Mutating a nanobody against a Burkholderia CsgH-like protein

The target is a CsgH-like domain-containing protein from Burkholderia.

Target sequence: MVGIHDLNAYFDIAASAGGVNIVPHVQAAAPVDVSYSLRITKTGGAGSASLTRSGESRLAGGEDRPLATMRLSVDSGDICKATLVLHVNGEHAEYSVDCNPQRASN

Starting nanobody, with residues numbered sequentially along the chain: EVQLVESGGGLVQPGGSLRLSCAASGFTFSRYLMSWVRQAPGKGLEWIGRIAFFGSTYYNPSLQSLVTISRDNSKNTLYLQMNSLRAEDTATYYCARHKLYTTDLDYWGQGTTVTVSS

Computed backbone of the complex, before any changes:
Amino acid sequence: MVGIHDLNAYFDIAASAGGVNIVPHVQAAAPVDVSYSLRITKTGGAGSASLTRSGESRLAGGEDRPLATMRLSVDSGDICKATLVLHVNGEHAEYSVDCNPQRASN
Amino acid sequence: EVQLVESGGGLVQPGGSLRLSCAASGFTFSRYLMSWVRQAPGKGLEWIGRIAFFGSTYYNPSLQSLVTISRDNSKNTLYLQMNSLRAEDTATYYCARHKLYTTDLDYWGQGTTVTVSS
């Protein structure tokens, strides 16, 4: 039975003109149906924003599946957080990352 | 302490094959995406590919036909198989770990040198 530890999730985060593209990916060792919720929050001097997307995806085994493409504008001082929650076969996991590529990485 | 130690480099003739190994310690190897990266003399870093904990791989398209990445989670070891090597594949090859949940790399080995020469 495919459980949450049989999944790998990550975010592909790339700068774009004046903003960021955020694409969560999921991979599974064997075919499985997953449900997901994705929340992007931004806070900064111009205020705050929240974007959400949810859905279901049928994964093939070994497939690297992009779940969604999210775009938002960010400035260098903004705090951007991407949170993905996956559910599979009664288990769940949460994945969170900083999504502002204009902040210096250290 | 996270450690990544590459081995298996050396001199190989053009057209030859070589398998590099990377021994990992100090973290739960099976939970991390891992990558191979190389740097030819005088050149910048070139990402080769990455592998998920269950073995799915994703490759730099320009290198895909030359390389195969695999891992053995029971031995905490990452592998790079290289075939049909050419002089331009001469480089230092690095094993690298991704930060959890990202494509960003946070720890690197010291590298192993591959020289392709007659």

All structures and binding outcomes described here are computed by a model that predicts protein structure, and none has been measured in the laboratory.

1. The mutation K99N replaces a long, positively charged lysine in the binder's CDR3 with a short, neutral amide. The starting design, which serves as the parent, has no reliable placement on the target, so K99 has no assignable contacts. The change is predicted to be damaging. The variant cannot be placed reliably either, which leaves the result without a structural explanation, and K99 stays.

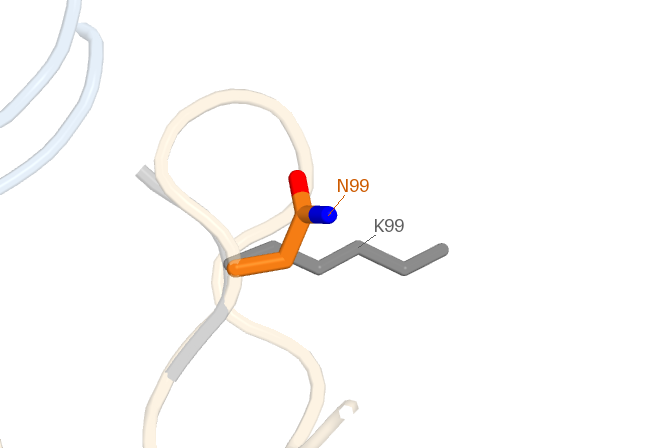
K99N, with the old binder laid onto the new pose, the old side chain in gray and the new in orange; target residues, blue in the close-ups, are too distant to be drawn here. The close-ups each come from a single predicted structure, whose polar contacts are dashed; some don't hold up in repeat predictions, and the text doesn't count them.

2. In CDR1, L33Y exchanges a leucine with no established target partner for a larger aromatic residue bearing a hydroxyl. This variant ranks lower than the parent. Its position on the target is also uncertain, so the effect cannot be traced to any contact. Leucine is retained.

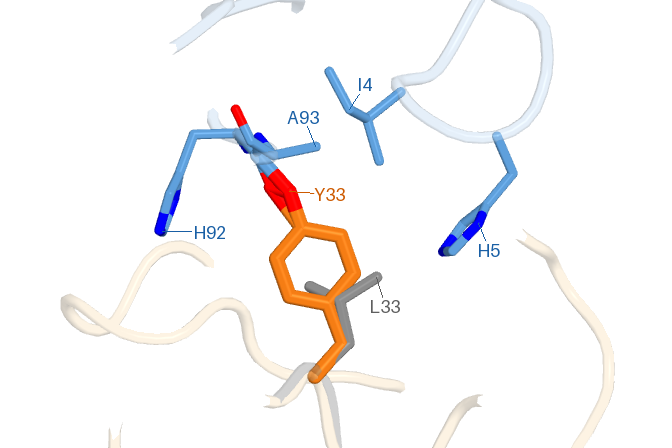
L33Y, with the old binder laid onto the new pose, beside target residues I4, H5, H92 and A93.

3. R50Y removes a positive charge from CDR2 and puts an aromatic ring in its place. What R50 touches in the parent is unresolved. The variant is expected to be a weaker binder, and R50 is kept. With no dependable model of either complex, the loss of charge cannot be separated from the change in shape.

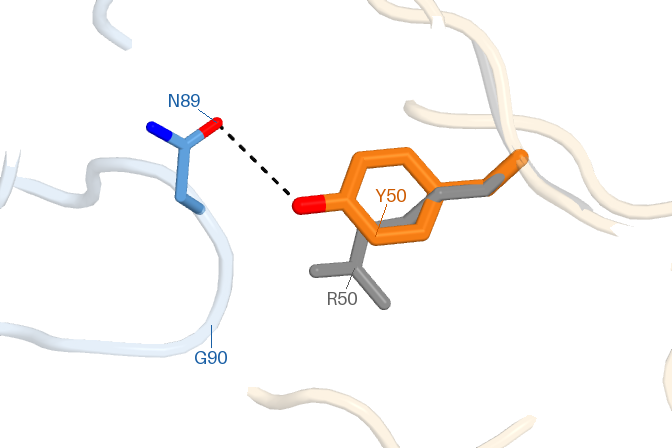
R50Y, with the old binder laid onto the new pose, beside target residues N89 and G90.

4. Also in CDR2, F54N turns a large hydrophobic side chain, whose contacts are likewise undefined, into a small polar one. The mutation is predicted to weaken binding and is set aside. The nanobody still has no settled position on the target, so contacts offer no reason.

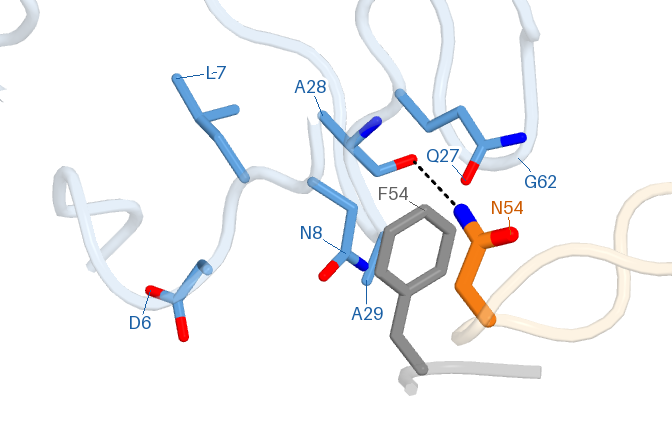
F54N among target residues including N8, Q27, A29 and G62.

5. F54L replaces the same phenylalanine, still without assignable partners, with a smaller side chain that remains hydrophobic. The mutation is predicted to be advantageous, and this variant becomes the parent. The nanobody now adopts a well-defined position, with L54 resting against target residues Q27 and G62. Leucine may fit this junction of a strand and a loop more easily than a rigid ring does, while supplying nonpolar surface that asparagine lacks.

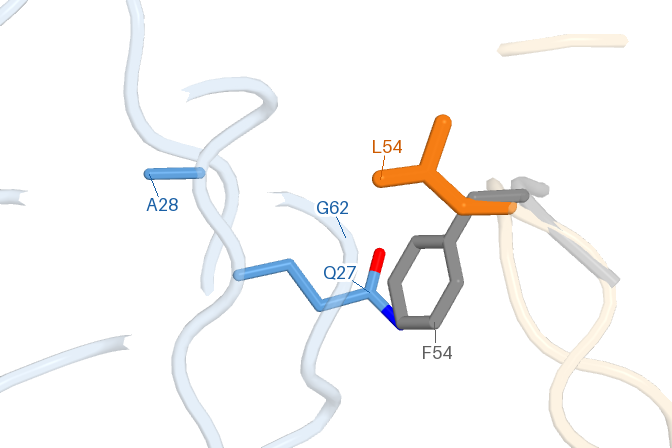
F54L, with the old binder laid onto the new pose, beside target residues Q27, A28 and G62.

6. D104N neutralizes a CDR3 aspartate while nearly preserving its shape. In the parent, D104 makes no consistent contact with the target. The variant ranks lower, and its placement on the target becomes uncertain. No direct contact of D104 accounts for this, although the carboxylate might help organize the binder's own loop. The aspartate remains.

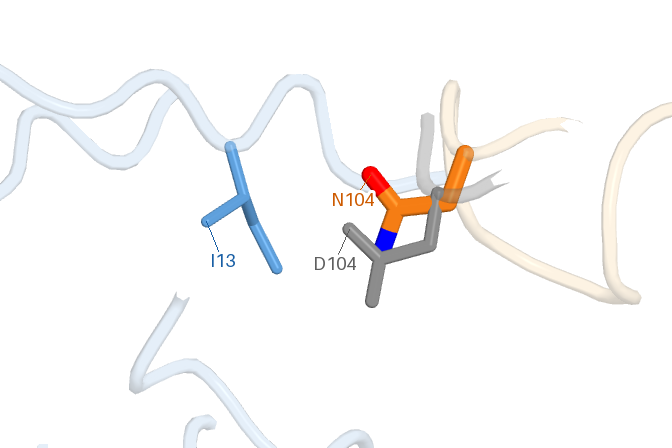
D104N near target residue I13.

7. K99Y puts an aromatic ring at another CDR3 position that has no persistent target contact in the parent. A much weaker binder is expected, and the complex is no longer well defined. Both asparagine and tyrosine remove the positive charge here, so lysine may support the loop's conformation indirectly, but the interface contacts do not establish this. K99 is again retained.

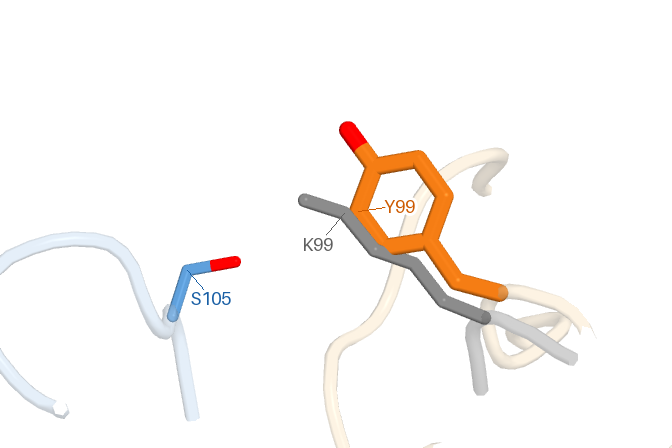
K99Y near target residue S105.

8. T103A strips the hydroxyl and a methyl group from a CDR3 threonine. T103 lies against target Y10 and D12, shares a backbone-to-backbone hydrogen bond with target F11, and hydrogen bonds through its side chain to the backbone of target I13. The mutation is predicted to be severely damaging and is not carried forward. No reliable binding geometry remains. Alanine could in principle keep the backbone pairing, so the likely losses are the hydroxyl's hydrogen bond and some close packing.

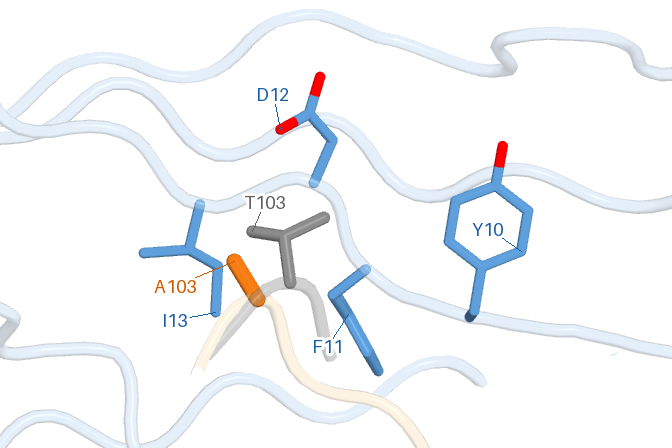
T103A with target residues Y10, F11, D12 and I13.

9. S56N lengthens a small polar residue in CDR2, where the serine sits against target D64. This mutation is predicted to strengthen binding, and it joins F54L in the parent. N56 keeps the contact with D64 and adds a hydrogen bond to target Q27, which also gains one from the backbone of binder F53. The longer amide probably reaches a partner that serine cannot, and it may help orient Q27 toward the rest of the loop.

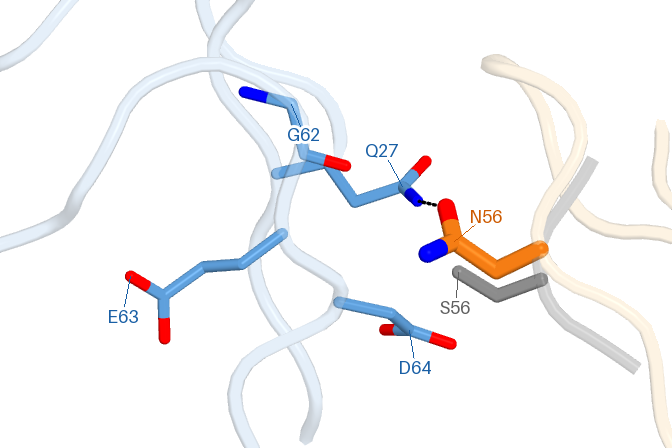
S56N with target residues Q27, G62, E63 and D64.

10. T103L substitutes a larger, wholly nonpolar side chain for the threonine that touches target Y10 and D12 and hydrogen bonds to the backbone of target F11 and I13. The variant ranks lower, so T103 stays. L103 still contacts Y10 and D12, and binder T102 gains a contact with target V97, but both hydrogen bonds disappear. Hydrophobic packing apparently does not make up for them, and the added bulk may hold the two backbones apart.

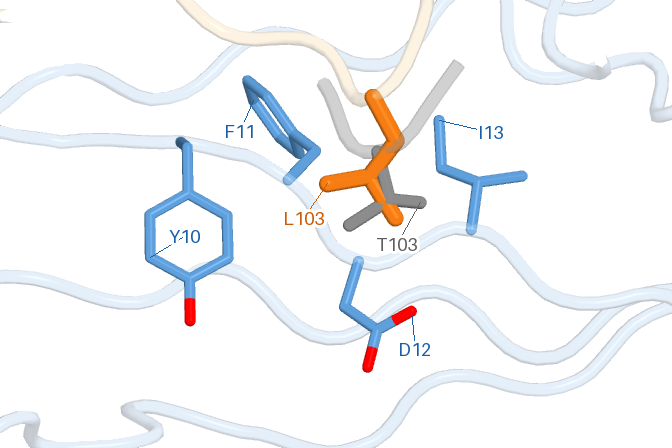
T103L with target residues Y10, F11, D12 and I13.

11. Y101G removes an entire side chain from CDR3. The tyrosine lies against target Y95 and V97, while its backbone pairs with that of target F11. Binding is predicted to weaken greatly, and the nanobody can no longer be positioned with confidence. Glycine gives up the ring's packing surface and makes the loop more flexible, which probably destabilizes the backbone pairing too. The parent keeps Y101.

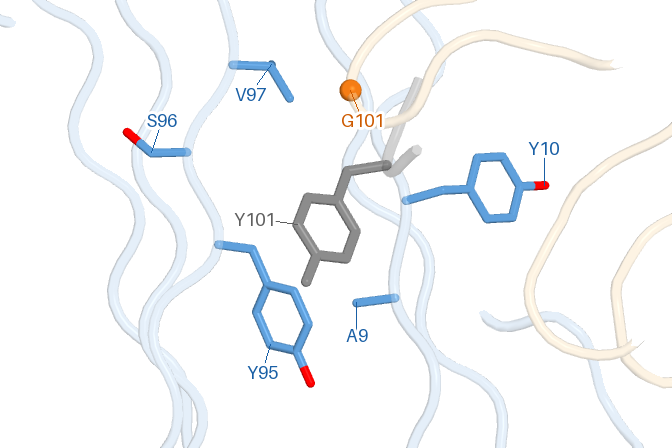
Y101G, with the variant laid onto the parent's pose, beside target residues A9, Y10, Y95, S96 and V97.

12. F53Y adds one hydroxyl to a CDR2 ring. F53 contacts target N8, A9, Y10 and Q27, and its backbone hydrogen bonds to Q27. The variant is expected to be a far weaker binder and is discarded. Its placement is too uncertain to assign new contacts. One plausible reason is that the ring fits closely, leaving neither room for a hydroxyl nor a partner to offset the cost of burying it.

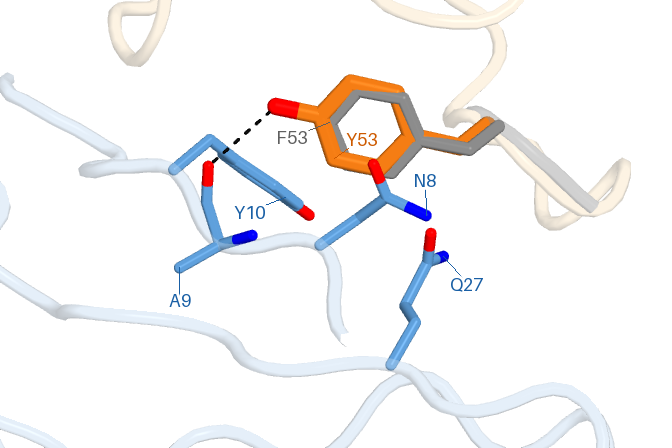
F53Y with target residues N8, A9, Y10 and Q27.

13. L54V shortens the leucine that rests against target Q27 and G62 and hydrogen bonds to Q27 through its backbone. The mutation is predicted to be damaging, and leucine stays. V54 touches target Q27, A28 and G62 but lacks the backbone hydrogen bond. Elsewhere, binder F53 loses contact with target A9 and Y10, and binder N56 loses its bond to Q27, although the backbone of binder R31 gains one to target N8. Valine branches closer to the main chain, which may shift the loop enough to disturb its neighbors.

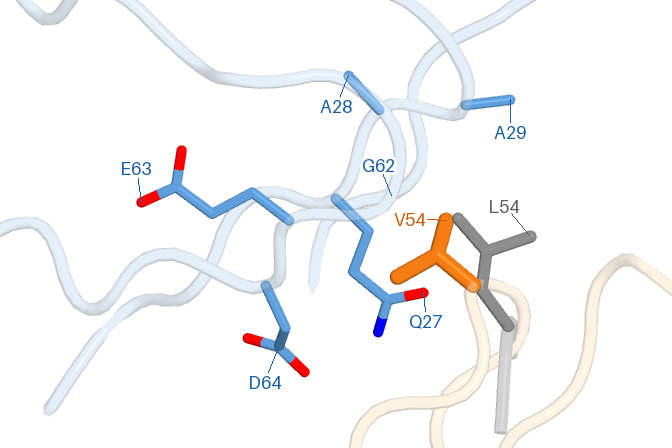
L54V among target residues including Q27, A28, G62 and D64.

14. A52V adds two methyl groups to a CDR2 alanine that only grazes target Q27 and D64. This variant ranks far higher and becomes the parent, carrying F54L and S56N with it. V52 fits against target Y10 and D64, while the backbone hydrogen bond from binder F53 to target Q27 is lost. Valine probably fills space that alanine leaves empty, and the improved packing appears to outweigh the missing bond.

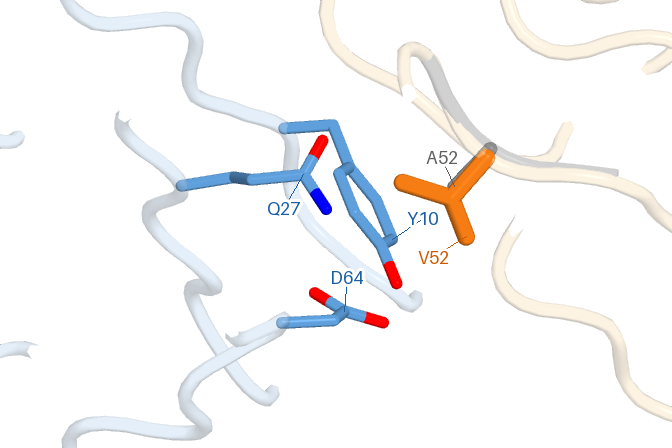
A52V with target residues Y10, Q27 and D64.

15. T103Y keeps a hydroxyl at binder position 103 but moves it to the tip of a large ring. The parent's threonine still contacts target Y10 and D12 and bonds to the backbone of target F11 and I13. The mutation is predicted to weaken binding sharply, leaving no dependable arrangement of the complex, and it is dropped. Together with the alanine and leucine variants, this suggests that the site needs a compact residue with its hydroxyl close to the main chain.

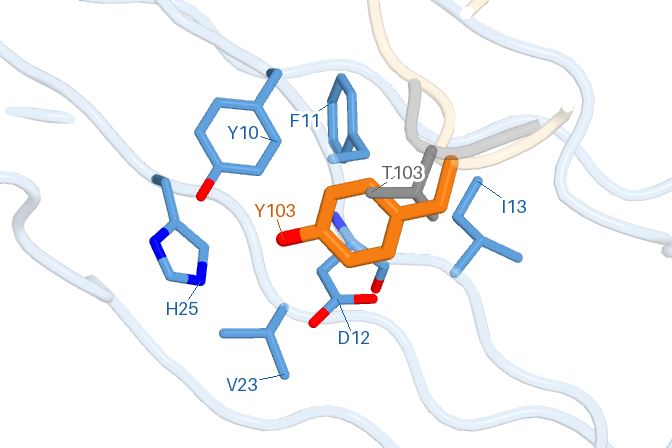
T103Y, with the variant laid onto the parent's pose, beside target residues Y10 to I13, V23 and H25.

16. Y101F removes only the hydroxyl from the CDR3 tyrosine, which in this parent lies against target Y95 and pairs with the backbone of target F11. The mutation is predicted to be tolerated, with the variant ranking about level with the parent. F101 preserves both interactions. Set beside the glycine variant, this implies that the ring matters and the hydroxyl adds little. With no clear gain, the parent keeps Y101.

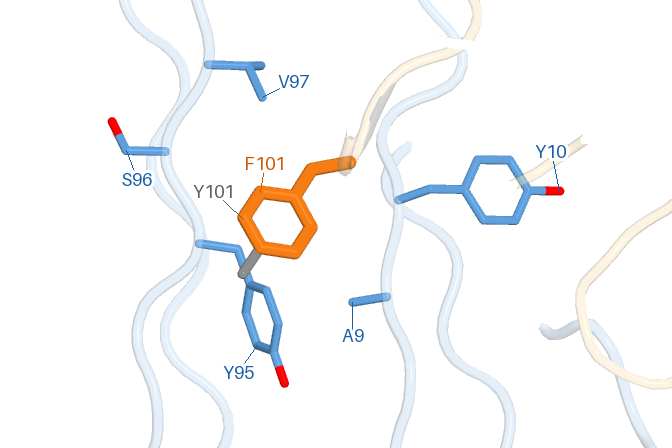
Y101F with target residues A9, Y10, Y95, S96 and V97.

17. V52Q places a longer, polar side chain where the binder's valine meets target Y10 and D64. The result is expected to be a much weaker binder, so V52 remains. Q52 hydrogen bonds to both residues and still lies against Y10. However, binder R31 loses its hydrogen bond to target N8, binder L54 its backbone bond to target Q27, and binder N56 its contact with target D64. Glutamine seems too long for the space that valine fills, making its own bonds at the expense of the surrounding interface.

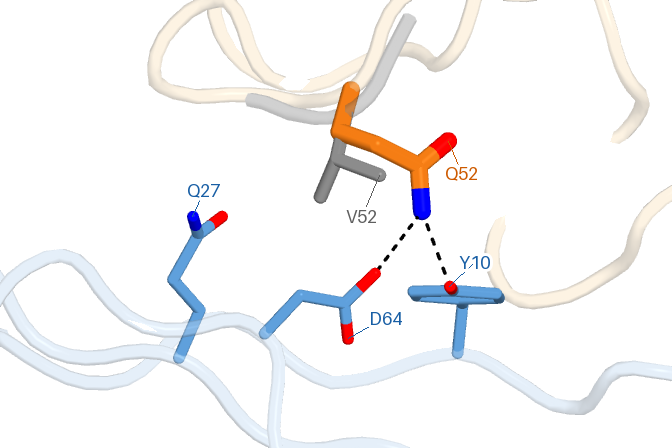
V52Q with target residues Y10, Q27 and D64.

18. L54F restores the original phenylalanine, now in the presence of V52 and N56. In the parent, L54 touches target Q27 and A29 and bonds to Q27 through its backbone. The variant ranks lower, and leucine is kept. F54 preserves these interactions and also reaches target A28, while binder F53 regains its backbone bond to Q27 and binder Y101 its contact with target V97. Hydrogen bonds are lost, though, from binder R31 to target N8, and from binder N56 and T103 to the backbone of target G62 and I13, respectively. The larger ring may shift the whole nanobody slightly, trading well-placed polar contacts for less useful ones.

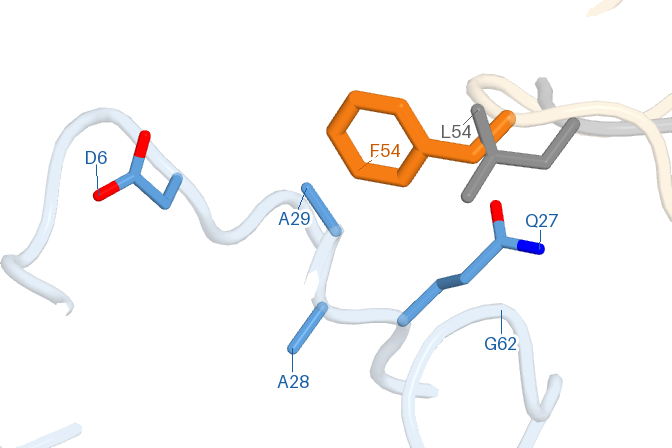
L54F with target residues D6, Q27, A28, A29 and G62.

The best design overall is variant 14, which carries A52V, F54L and S56N, all in CDR2. It ranks far higher than the starting nanobody, and its interface is predicted with confidence.

Final sequence: EVQLVESGGGLVQPGGSLRLSCAASGFTFSRYLMSWVRQAPGKGLEWIGRIVFLGNTYYNPSLQSLVTISRDNSKNTLYLQMNSLRAEDTATYYCARHKLYTTDLDYWGQGTTVTVSS

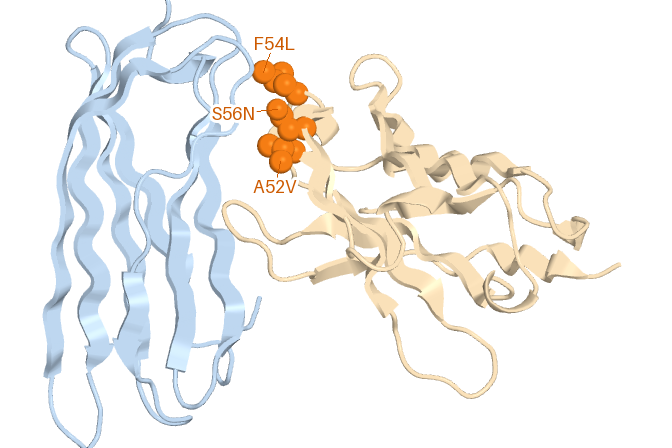
The final complex, with the target in pale blue, the binder in pale orange and the mutated side chains V52, L54 and N56 as orange spheres.

The predictions favor a binder whose CDR2 fits closely against the target surface formed by N8 to Y10, Q27, A29, G62 and D64. Among the residues tried, binder position 52 does best with a compact hydrophobic valine, which reaches target Y10 and D64. Position 53 favors phenylalanine over tyrosine, and position 54 favors a medium-sized aliphatic leucine. At position 56, asparagine supplies an amide that hydrogen bonds to target Q27 and the backbone of G62.

In CDR3, the predictions favor backbone pairing with the target strand at F11. This is supported by an aromatic residue at binder position 101, either tyrosine or phenylalanine, against target Y95, and by threonine at 103, whose hydroxyl reaches the backbone of target I13. Around these loops, binder R31 hydrogen bonds to target N8, binder L33 touches target Y10, binder R50 forms a salt bridge with target D12, and binder Y58 hydrogen bonds to target D64. Their importance is less certain, since R31 and Y58 are never mutated, and the tyrosine variants at 33 and 50 rank lower against a parent with no defined placement.

The changes predicted to weaken binding, and so best avoided, include a long polar side chain at binder position 52, a ring hydroxyl at 53, a shorter or bulkier residue at 54, loss of the ring at 101, and replacement of T103. The binder's charged K99 and D104 are also best kept, although neither has a steady partner on the target. Throughout, the predictions favor side chains that fit the available space while leaving most of their neighbors' interactions intact.